An asparagine on a helix, just beyond a pair of prolines, offered its amide at a site otherwise rich in nonpolar loop residues. The site belonged to an SRPBCC family protein from Flavobacteriaceae, the target of a 93-residue minibinder. All structures and effects on binding were computed, not measured.

Target sequence: MITNSLYLERTFDCSIEELFRWFSKANLIAQWFGPKHLNIGNISVNFQINGAYRIELKKENGDSFYITGIYQEILAPEKIVFNLTYDGLLKPPPDSVVKILLEQVTPSSTKLTFVQKFEILPPDMENRTKAWEFMFSKLNPLLKSEPRP

Starting binder, the first parent: MTIKEVALKIKEEYPEVFEKMSDEKVEKLLKLLYKFIKEIKEIAKEKGLNLTEDELIEIALDGVLPMAAFDVDSITSKNAKNALEYFLEKKNQ

Structure prediction before any mutation:
Amino acid sequence: MITNSLYLERTFDCSIEELFRWFSKANLIAQWFGPKHLNIGNISVNFQINGAYRIELKKENGDSFYITGIYQEILAPEKIVFNLTYDGLLKPPPDSVVKILLEQVTPSSTKLTFVQKFEILPPDMENRTKAWEFMFSKLNPLLKSEPRP
Amino acid sequence: MTIKEVALKIKEEYPEVFEKMSDEKVEKLLKLLYKFIKEIKEIAKEKGLNLTEDELIEIALDGVLPMAAFDVDSITSKNAKNALEYFLEKKNQ
Repeated sequence: MITNSLYLERTFDCSIEELFRWFSKANLIAQWFGPKHLNIGNISVNFQINGAYRIELKKENGDSFYITGIYQEILAPEKIVFNLTYDGLLKPPPDSVVKILLEQVTPSSTKLTFVQKFEILPPDMENRTKAWEFMFSKLNPLLKSEPRP
Repeated sequence: MTIKEVALKIKEEYPEVFEKMSDEKVEKLLKLLYKFIKEIKEIAKEKGLNLTEDELIEIALDGVLPMAAFDVDSITSKNAKNALEYFLEKKNQ
């Protein structure tokens, strides 16, 4: 059976509460989100069930497109579900639903499972997987470089 | 179709595609789209599919445009095959 889901797993060297926090606030998301060659513009996040988020991505030519959606489920500190759509792109990818699942492995080690389900399998599925891997690679050093009392 | 004919058809039917692009970027994107059209046509022939020129352009654009905004250099021939499958799946809805 063909699945229409993008799937990633990654372990981070932090507590589950710290990792969850980095998905919950606009100023934290702005530090790691964004594929290569794009700059984050304005970002708003209403981190609650039925809250909206909107992330501006700026192209080299100064034009923008947006990643936006609604939080469908938030079970702190282990689960976030939101839809994801694009605004301002020609021939955008299909709408999708993202699930982020966190599981504490040790007090200082947390496994993230990322699932993005599309209604129709997009042509660029493999490229999207690599883009998410890149963004999570940006997140990892931020967790290590900021020890908190 | 020639690369010039592809360019004219895209400018006519999808005028936003090349908007605000340097000539260098237009040439790079157009070469990629033309390559995709040729690859999709070969795959379609192997599958016994008869695709129109308009359908070939639509499929090529679906395979290129979403990633061109992110990282055009990551786009490969696998995207062309996947774009054909995406087009066929959309027709079944």

The first candidate, S74A/E89K, was predicted to weaken binding. In a binder loop, Ser74 had hydrogen-bonded to target Asn127 through both backbone and side chain, and alanine kept only the backbone bond. On helix 4, Lys89 lay against target Ile120 as the glutamate had. The missing hydroxyl was a plausible cost, although this pair could not separate the changes.

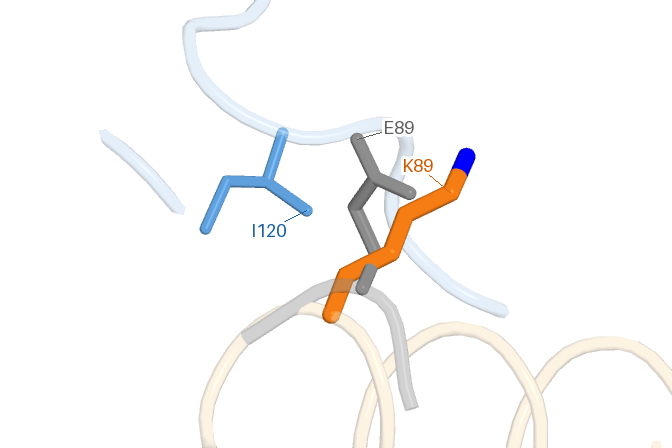
E89K beside target Ile120, with the old side chain in gray, the new one in orange and the target in blue. These views use one predicted model apiece and draw its polar contacts as dashes; the discussion ignores those that don't recur across predictions.

M67Y, on helix 3 of the same parent, was predicted to diminish binding. Methionine had rested against target Asp124 and Asn127, whereas tyrosine kept only Asn127. Binder Asn79 and Ala83 also lost contacts with target Pro123, suggesting that the rigid ring disturbed the neighboring fit in this background.

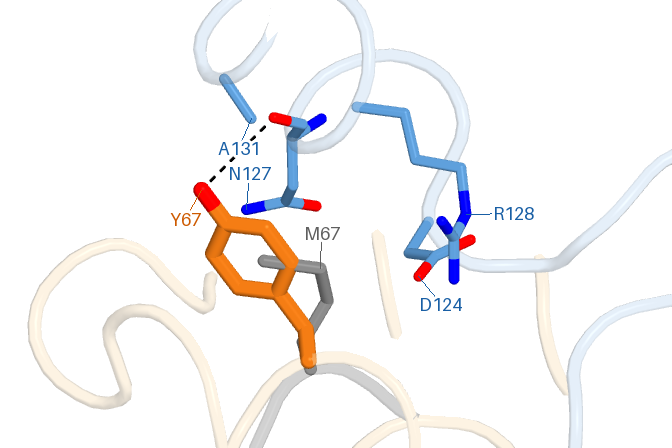
M67Y with target Asp124, Asn127, Arg128 and Ala131.

Weaker binding was predicted for F70M/K78I. On helix 3, Phe70 had nestled among target Pro35, Leu38 and Phe65, and methionine gave up the aromatic partner. On helix 4, isoleucine could not replace the salt bridge from Lys78 to target Glu126. Binder Ser74 also lost its hydrogen bonds to target Asn127, so several losses could have contributed.

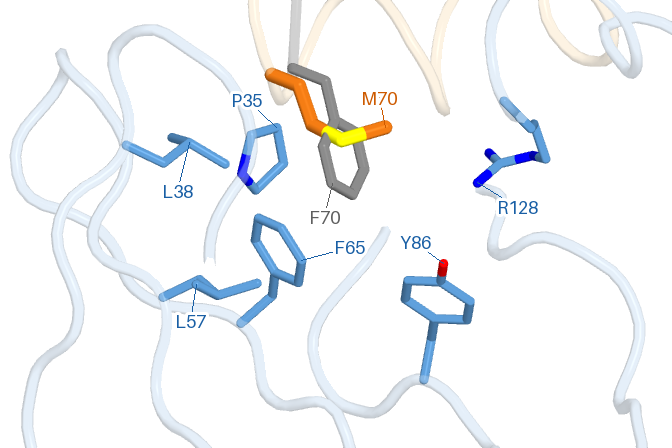
F70M among target Pro35, Leu38, Phe65 and Tyr86.

S74A alone was predicted to weaken binding. The binder loop kept its backbone bond to target Asn127 and lost the side-chain bond, with no other contact altered. The serine hydroxyl therefore appeared useful in the starting design.

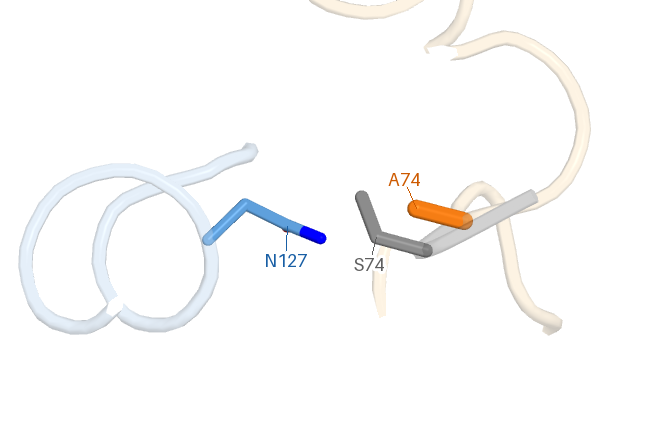
S74A beside target Asn127.

P66V/Q93N was predicted to diminish binding sharply. Pro66, on helix 3, had only grazed target Lys91, Asp124 and Arg128, while the binder's terminal Gln93 had leaned on target Ile120. The candidate could not be placed reliably on the target. Proline restricts the backbone and may have shaped the helix, but neither change was tested alone.

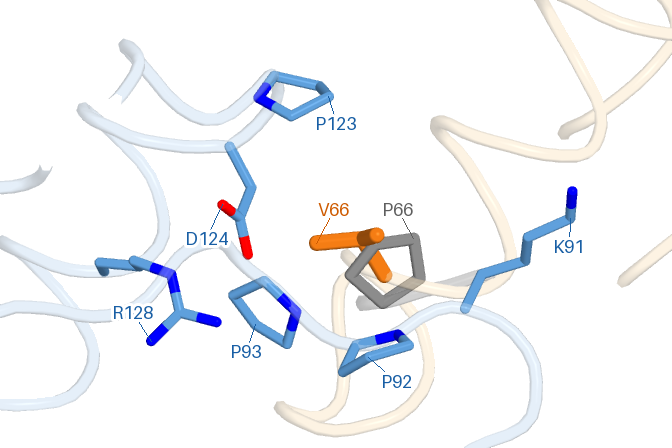
P66V near target Lys91, Pro93, Asp124 and Arg128.

For N79Q, on helix 4, the prediction was greatly weakened binding. Asn79 had hydrogen-bonded to target Asn127 and to the backbone of target Pro123. Glutamine carries the same amide on a chain one carbon longer, yet no dependable complex emerged, which suggested that the position required a precise reach.

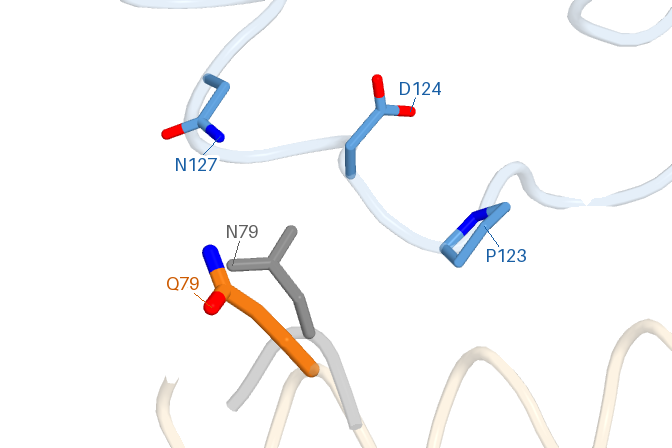
N79Q with target Pro123, Asp124 and Asn127.

E89K alone was predicted to strengthen binding, and this candidate became the parent. Lys89 still touched target Ile120, as the long hydrocarbon stem of lysine allows. Elsewhere, binder Pro66 settled against target Lys91, Pro92 and Pro93. In exchange, binder Leu61 left target Lys91, binder Lys78 lost its salt bridge, and binder Asn79 lost its bond to the target backbone. The charge reversal may have favored a different seating of the binder, since the local contact did not explain the gain.

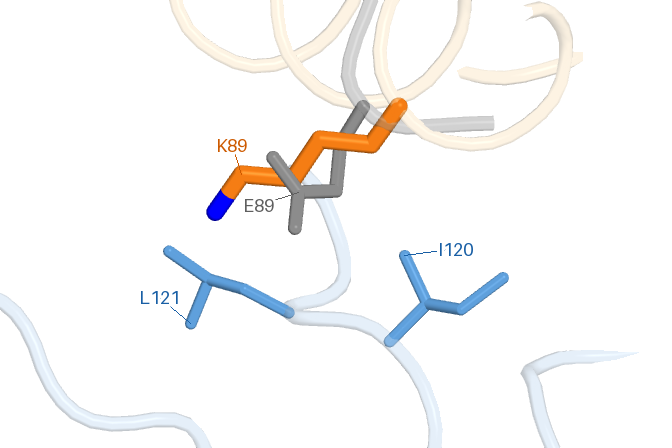
E89K beside target Ile120 and Leu121.

On this parent, M67Y/S74A was predicted to boost binding, and both changes were carried forward. Tyr67 lay against target Asp124, Asn127 and Arg128, as methionine had in the parent, and Ala74 again kept only its backbone bond to Asn127. Binder Lys78 regained contact with target Glu126, binder Asn82 formed a hydrogen bond to that glutamate, and binder Ala83 met target Pro123.

Each change had been unfavorable in the starting design. Moreover, this candidate differed from the unfavorable S74A/E89K candidate only by Tyr67, so tyrosine helped once the other two changes were present. Its predicted value depended on the surrounding sequence, and whether Ala74 added anything remained unresolved.

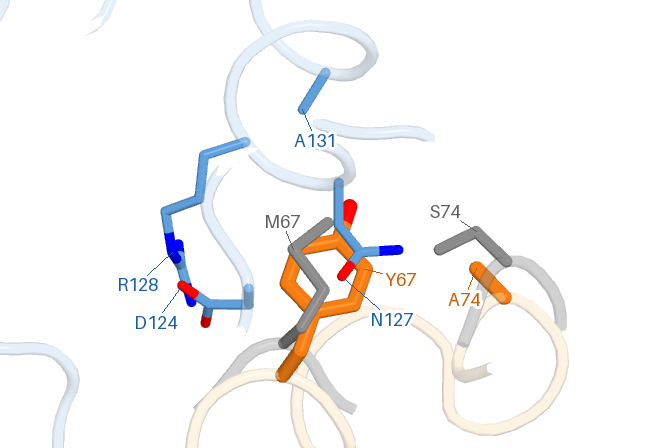
M67Y/S74A with target Asp124, Asn127, Arg128 and Ala131.

L65M/N79R was predicted to weaken binding severely relative to the new parent. Leu65, on helix 3, had pressed against target Lys91, and binder Asn79 had retained its hydrogen bond to target Asn127. No trustworthy arrangement was found for the candidate. An overlong arginine would fit the lesson of N79Q, although methionine could also have done harm.

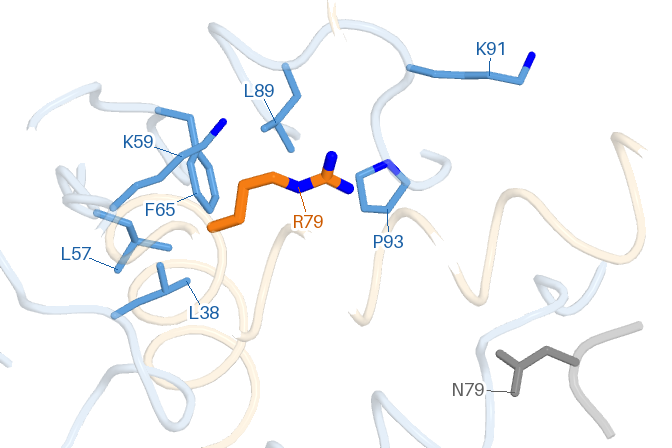
N79R, with the candidate laid onto the parent's pose, near target Leu38, Leu57, Phe65 and Leu89.

The pair V17L/Y67R was predicted to diminish binding. In a binder loop, Leu17 made fuller contact with target Leu90 than valine had, and binder Tyr14 joined it as Glu16 withdrew. Binder Arg67 kept target Asp124 and Asn127 but lost Arg128. Setting one positive side chain near another may have outweighed any benefit in the loop.

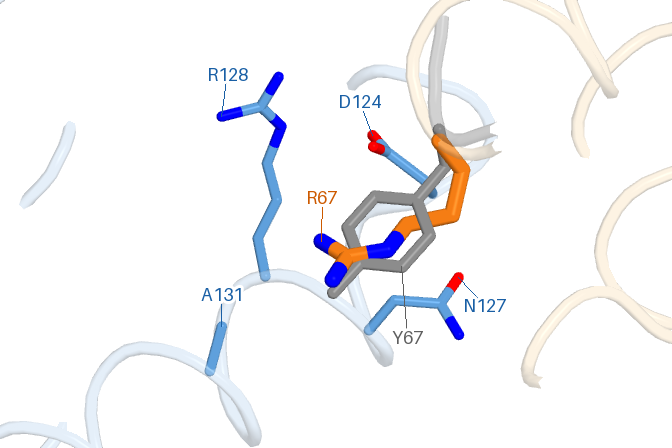
Y67R facing target Asp124, Asn127 and Arg128.

With Y67F/Q93K, binding was predicted to weaken. Phe67 preserved the ring's contacts with target Asp124, Asn127 and Arg128, but Lys93 left target Ile120 and found no lasting partner. The hydrogen bond from binder Asn82 to target Glu126 also disappeared. Either the missing tyrosine hydroxyl or the detached terminus could have been responsible.

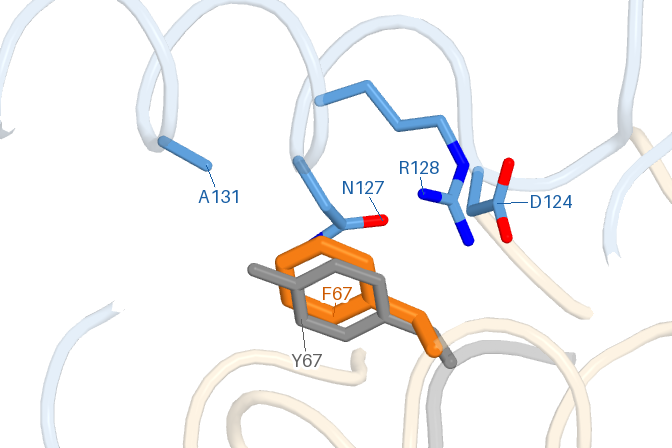
Y67F with target Asp124, Asn127 and Arg128.

E16F/L65R was predicted to diminish binding greatly. In the parent, Glu16 and Leu65 had touched neighboring target residues, Leu90 and Lys91 respectively. The candidate's placement was too uncertain for its contacts to be read. Repulsion between the new arginine and target Lys91 was one possibility, and the bulk of phenylalanine in the binder loop was another.

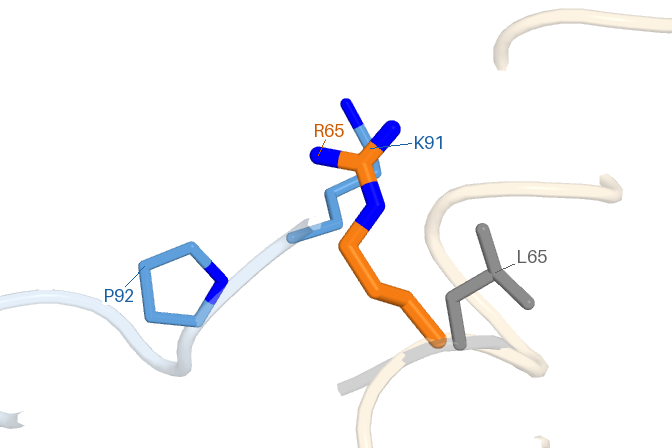
L65R near target Lys91 and Pro92, with the candidate laid onto the parent's pose.

Much weaker binding was predicted for F70N. The parent's Phe70 had occupied a hydrophobic patch formed by target Pro35, Leu38, Phe65 and Tyr86, and with asparagine the binder found no well-defined position. A small polar amide is poorly suited to covering such a surface. Together with the earlier methionine candidate, this pointed to a preference for a large aromatic ring.

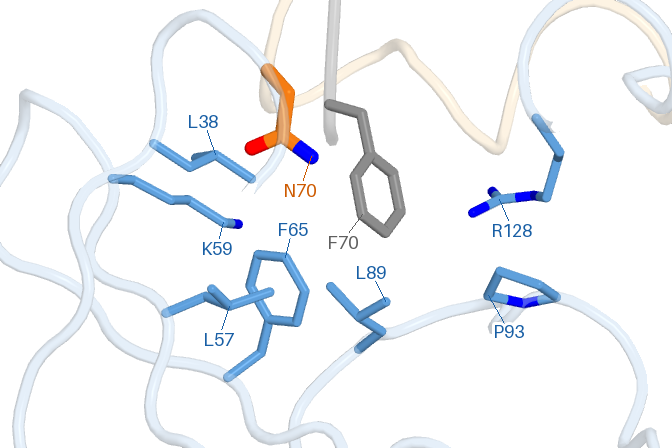
F70N, with the candidate laid onto the parent's pose, among target Leu38, Leu57, Phe65 and Leu89.

N79D was predicted to weaken binding markedly. Aspartate is nearly the size of asparagine, but it is negatively charged and its side chain cannot ordinarily donate a hydrogen bond. Where the parent had bonded to target Asn127, the candidate gave no reliable complex. Loss of the donor, or repulsion from nearby target Asp124, may explain why matching the length was not enough.

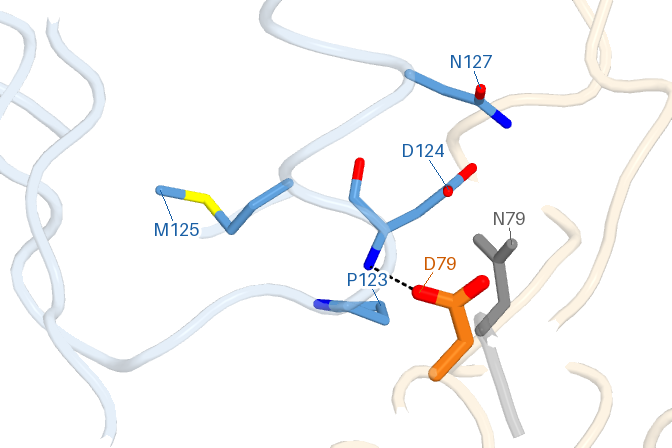
N79D with target Pro123, Asp124, Met125 and Asn127.

The single change L65Q was predicted to diminish binding substantially. Gln65 still reached target Lys91, and binder Pro66 gained contact with target Leu89. However, the binder's aromatic residues Tyr67, Phe70 and Tyr86 lost their contacts with target Arg128, Tyr86 and Pro122, respectively. The branched, nonpolar leucine may have seated helix 3 in a way that supported the wider interface, consistent with the poor outcomes of the pairs containing methionine or arginine here.

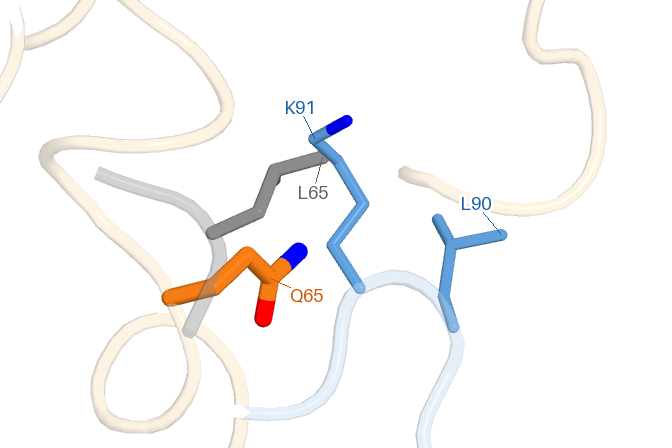
L65Q beside target Leu90 and Lys91.

A83Y, on helix 4, was predicted to weaken binding greatly. Tyrosine touched target Pro123 as alanine had, but binder Ala74 and Asn79 lost their hydrogen bonds to target Asn127, and binder Lys78 parted from target Glu126. The large ring probably held apart surfaces that a methyl group had allowed to meet.

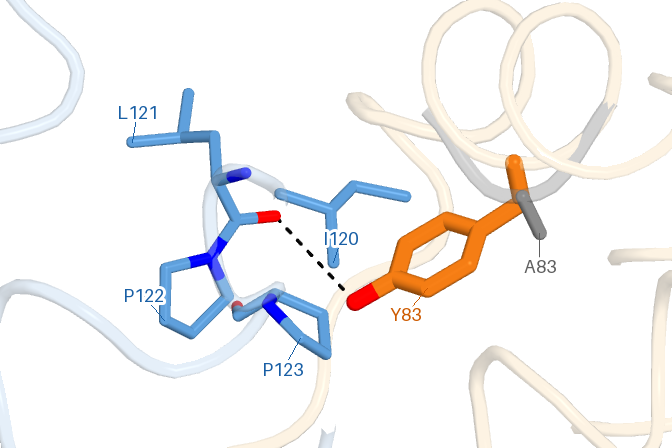
A83Y beside target Ile120, Leu121, Pro122 and Pro123, with the parent laid onto the candidate's pose.

For P66L/Y67G, sharply diminished binding was predicted. Leu66 kept the proline's contact with target Pro93 and its backbone bond to target Arg128, and it also reached target Pro92 and Pro123. Gly67, lacking a side chain, merely brushed target Asp124. Binder Phe70 lost target Phe65 and Tyr86, and binder Ala74 lost its bond to target Asn127. Removing the aromatic ring and loosening the backbone may both have unsettled helix 3, despite the leucine's added contacts.

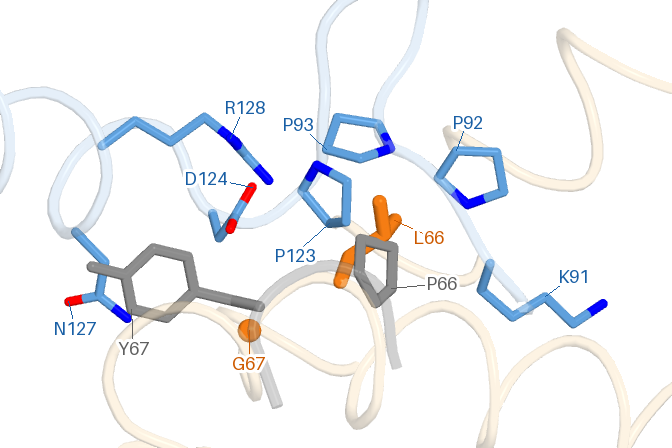
P66L/Y67G with target Pro92, Pro93, Pro123, Asp124, Asn127 and Arg128.

A83I was predicted to weaken binding severely. Binder Ala83 had fitted against target Pro123, whereas the isoleucine candidate could not be positioned with any certainty. A branched aliphatic side chain thus fared poorly where an aromatic one had too, implying a shortage of room.

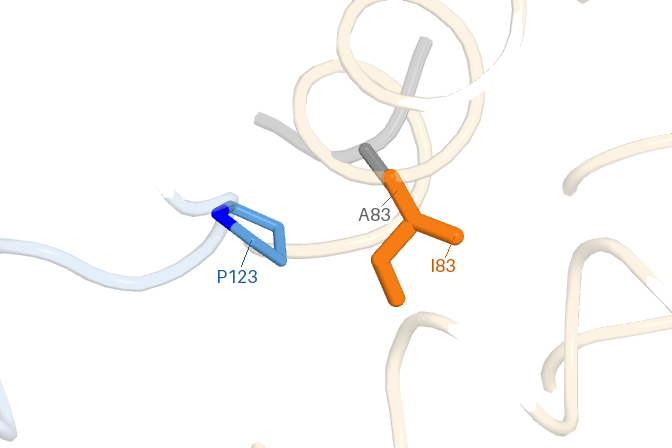
A83I beside target Pro123.

The best design overall was M67Y/S74A/E89K, which was predicted to bind far more strongly than the starting design and had a confidently modelled interface.

Final binder: MTIKEVALKIKEEYPEVFEKMSDEKVEKLLKLLYKFIKEIKEIAKEKGLNLTEDELIEIALDGVLPYAAFDVDAITSKNAKNALEYFLKKKNQ

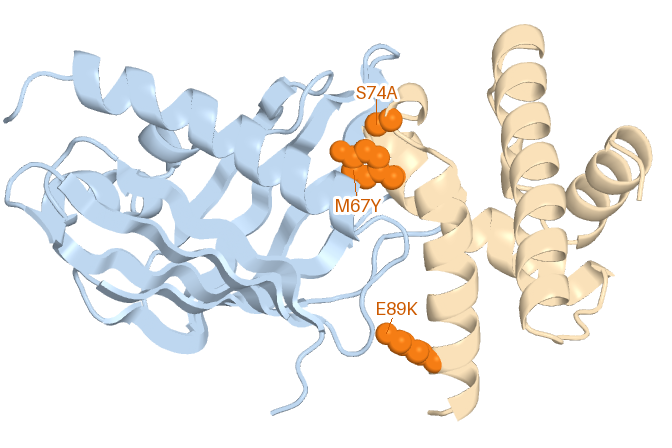
The final complex, with the target in pale blue, the binder in pale orange and the side chains changed by M67Y/S74A/E89K as orange spheres.

The predictions favored a binder whose helix 3 presented an aromatic Phe70 to the target's hydrophobic patch, a nonpolar Leu65 to target Lys91 beside the salt bridge from binder Asp62, and Tyr67 to target Asp124, Asn127 and Arg128. That tyrosine was favored in the company of binder Ala74 and Lys89, but not alone. Binder Pro66 also appeared worth keeping, although it was replaced only in paired changes.

Along the following loop and helix 4, the predictions favored hydrogen bonds to target Asn127 from the backbone of position 74 and the short, neutral amide of Asn79. They also favored a small Ala83 against target Pro123 and Lys89 against target Ile120, with the unchanged binder Tyr86 covering the stretch between them. The clearest things to avoid in the binder were polar replacements at 65 or 70, a longer or charged side chain at 79, and added bulk at 83.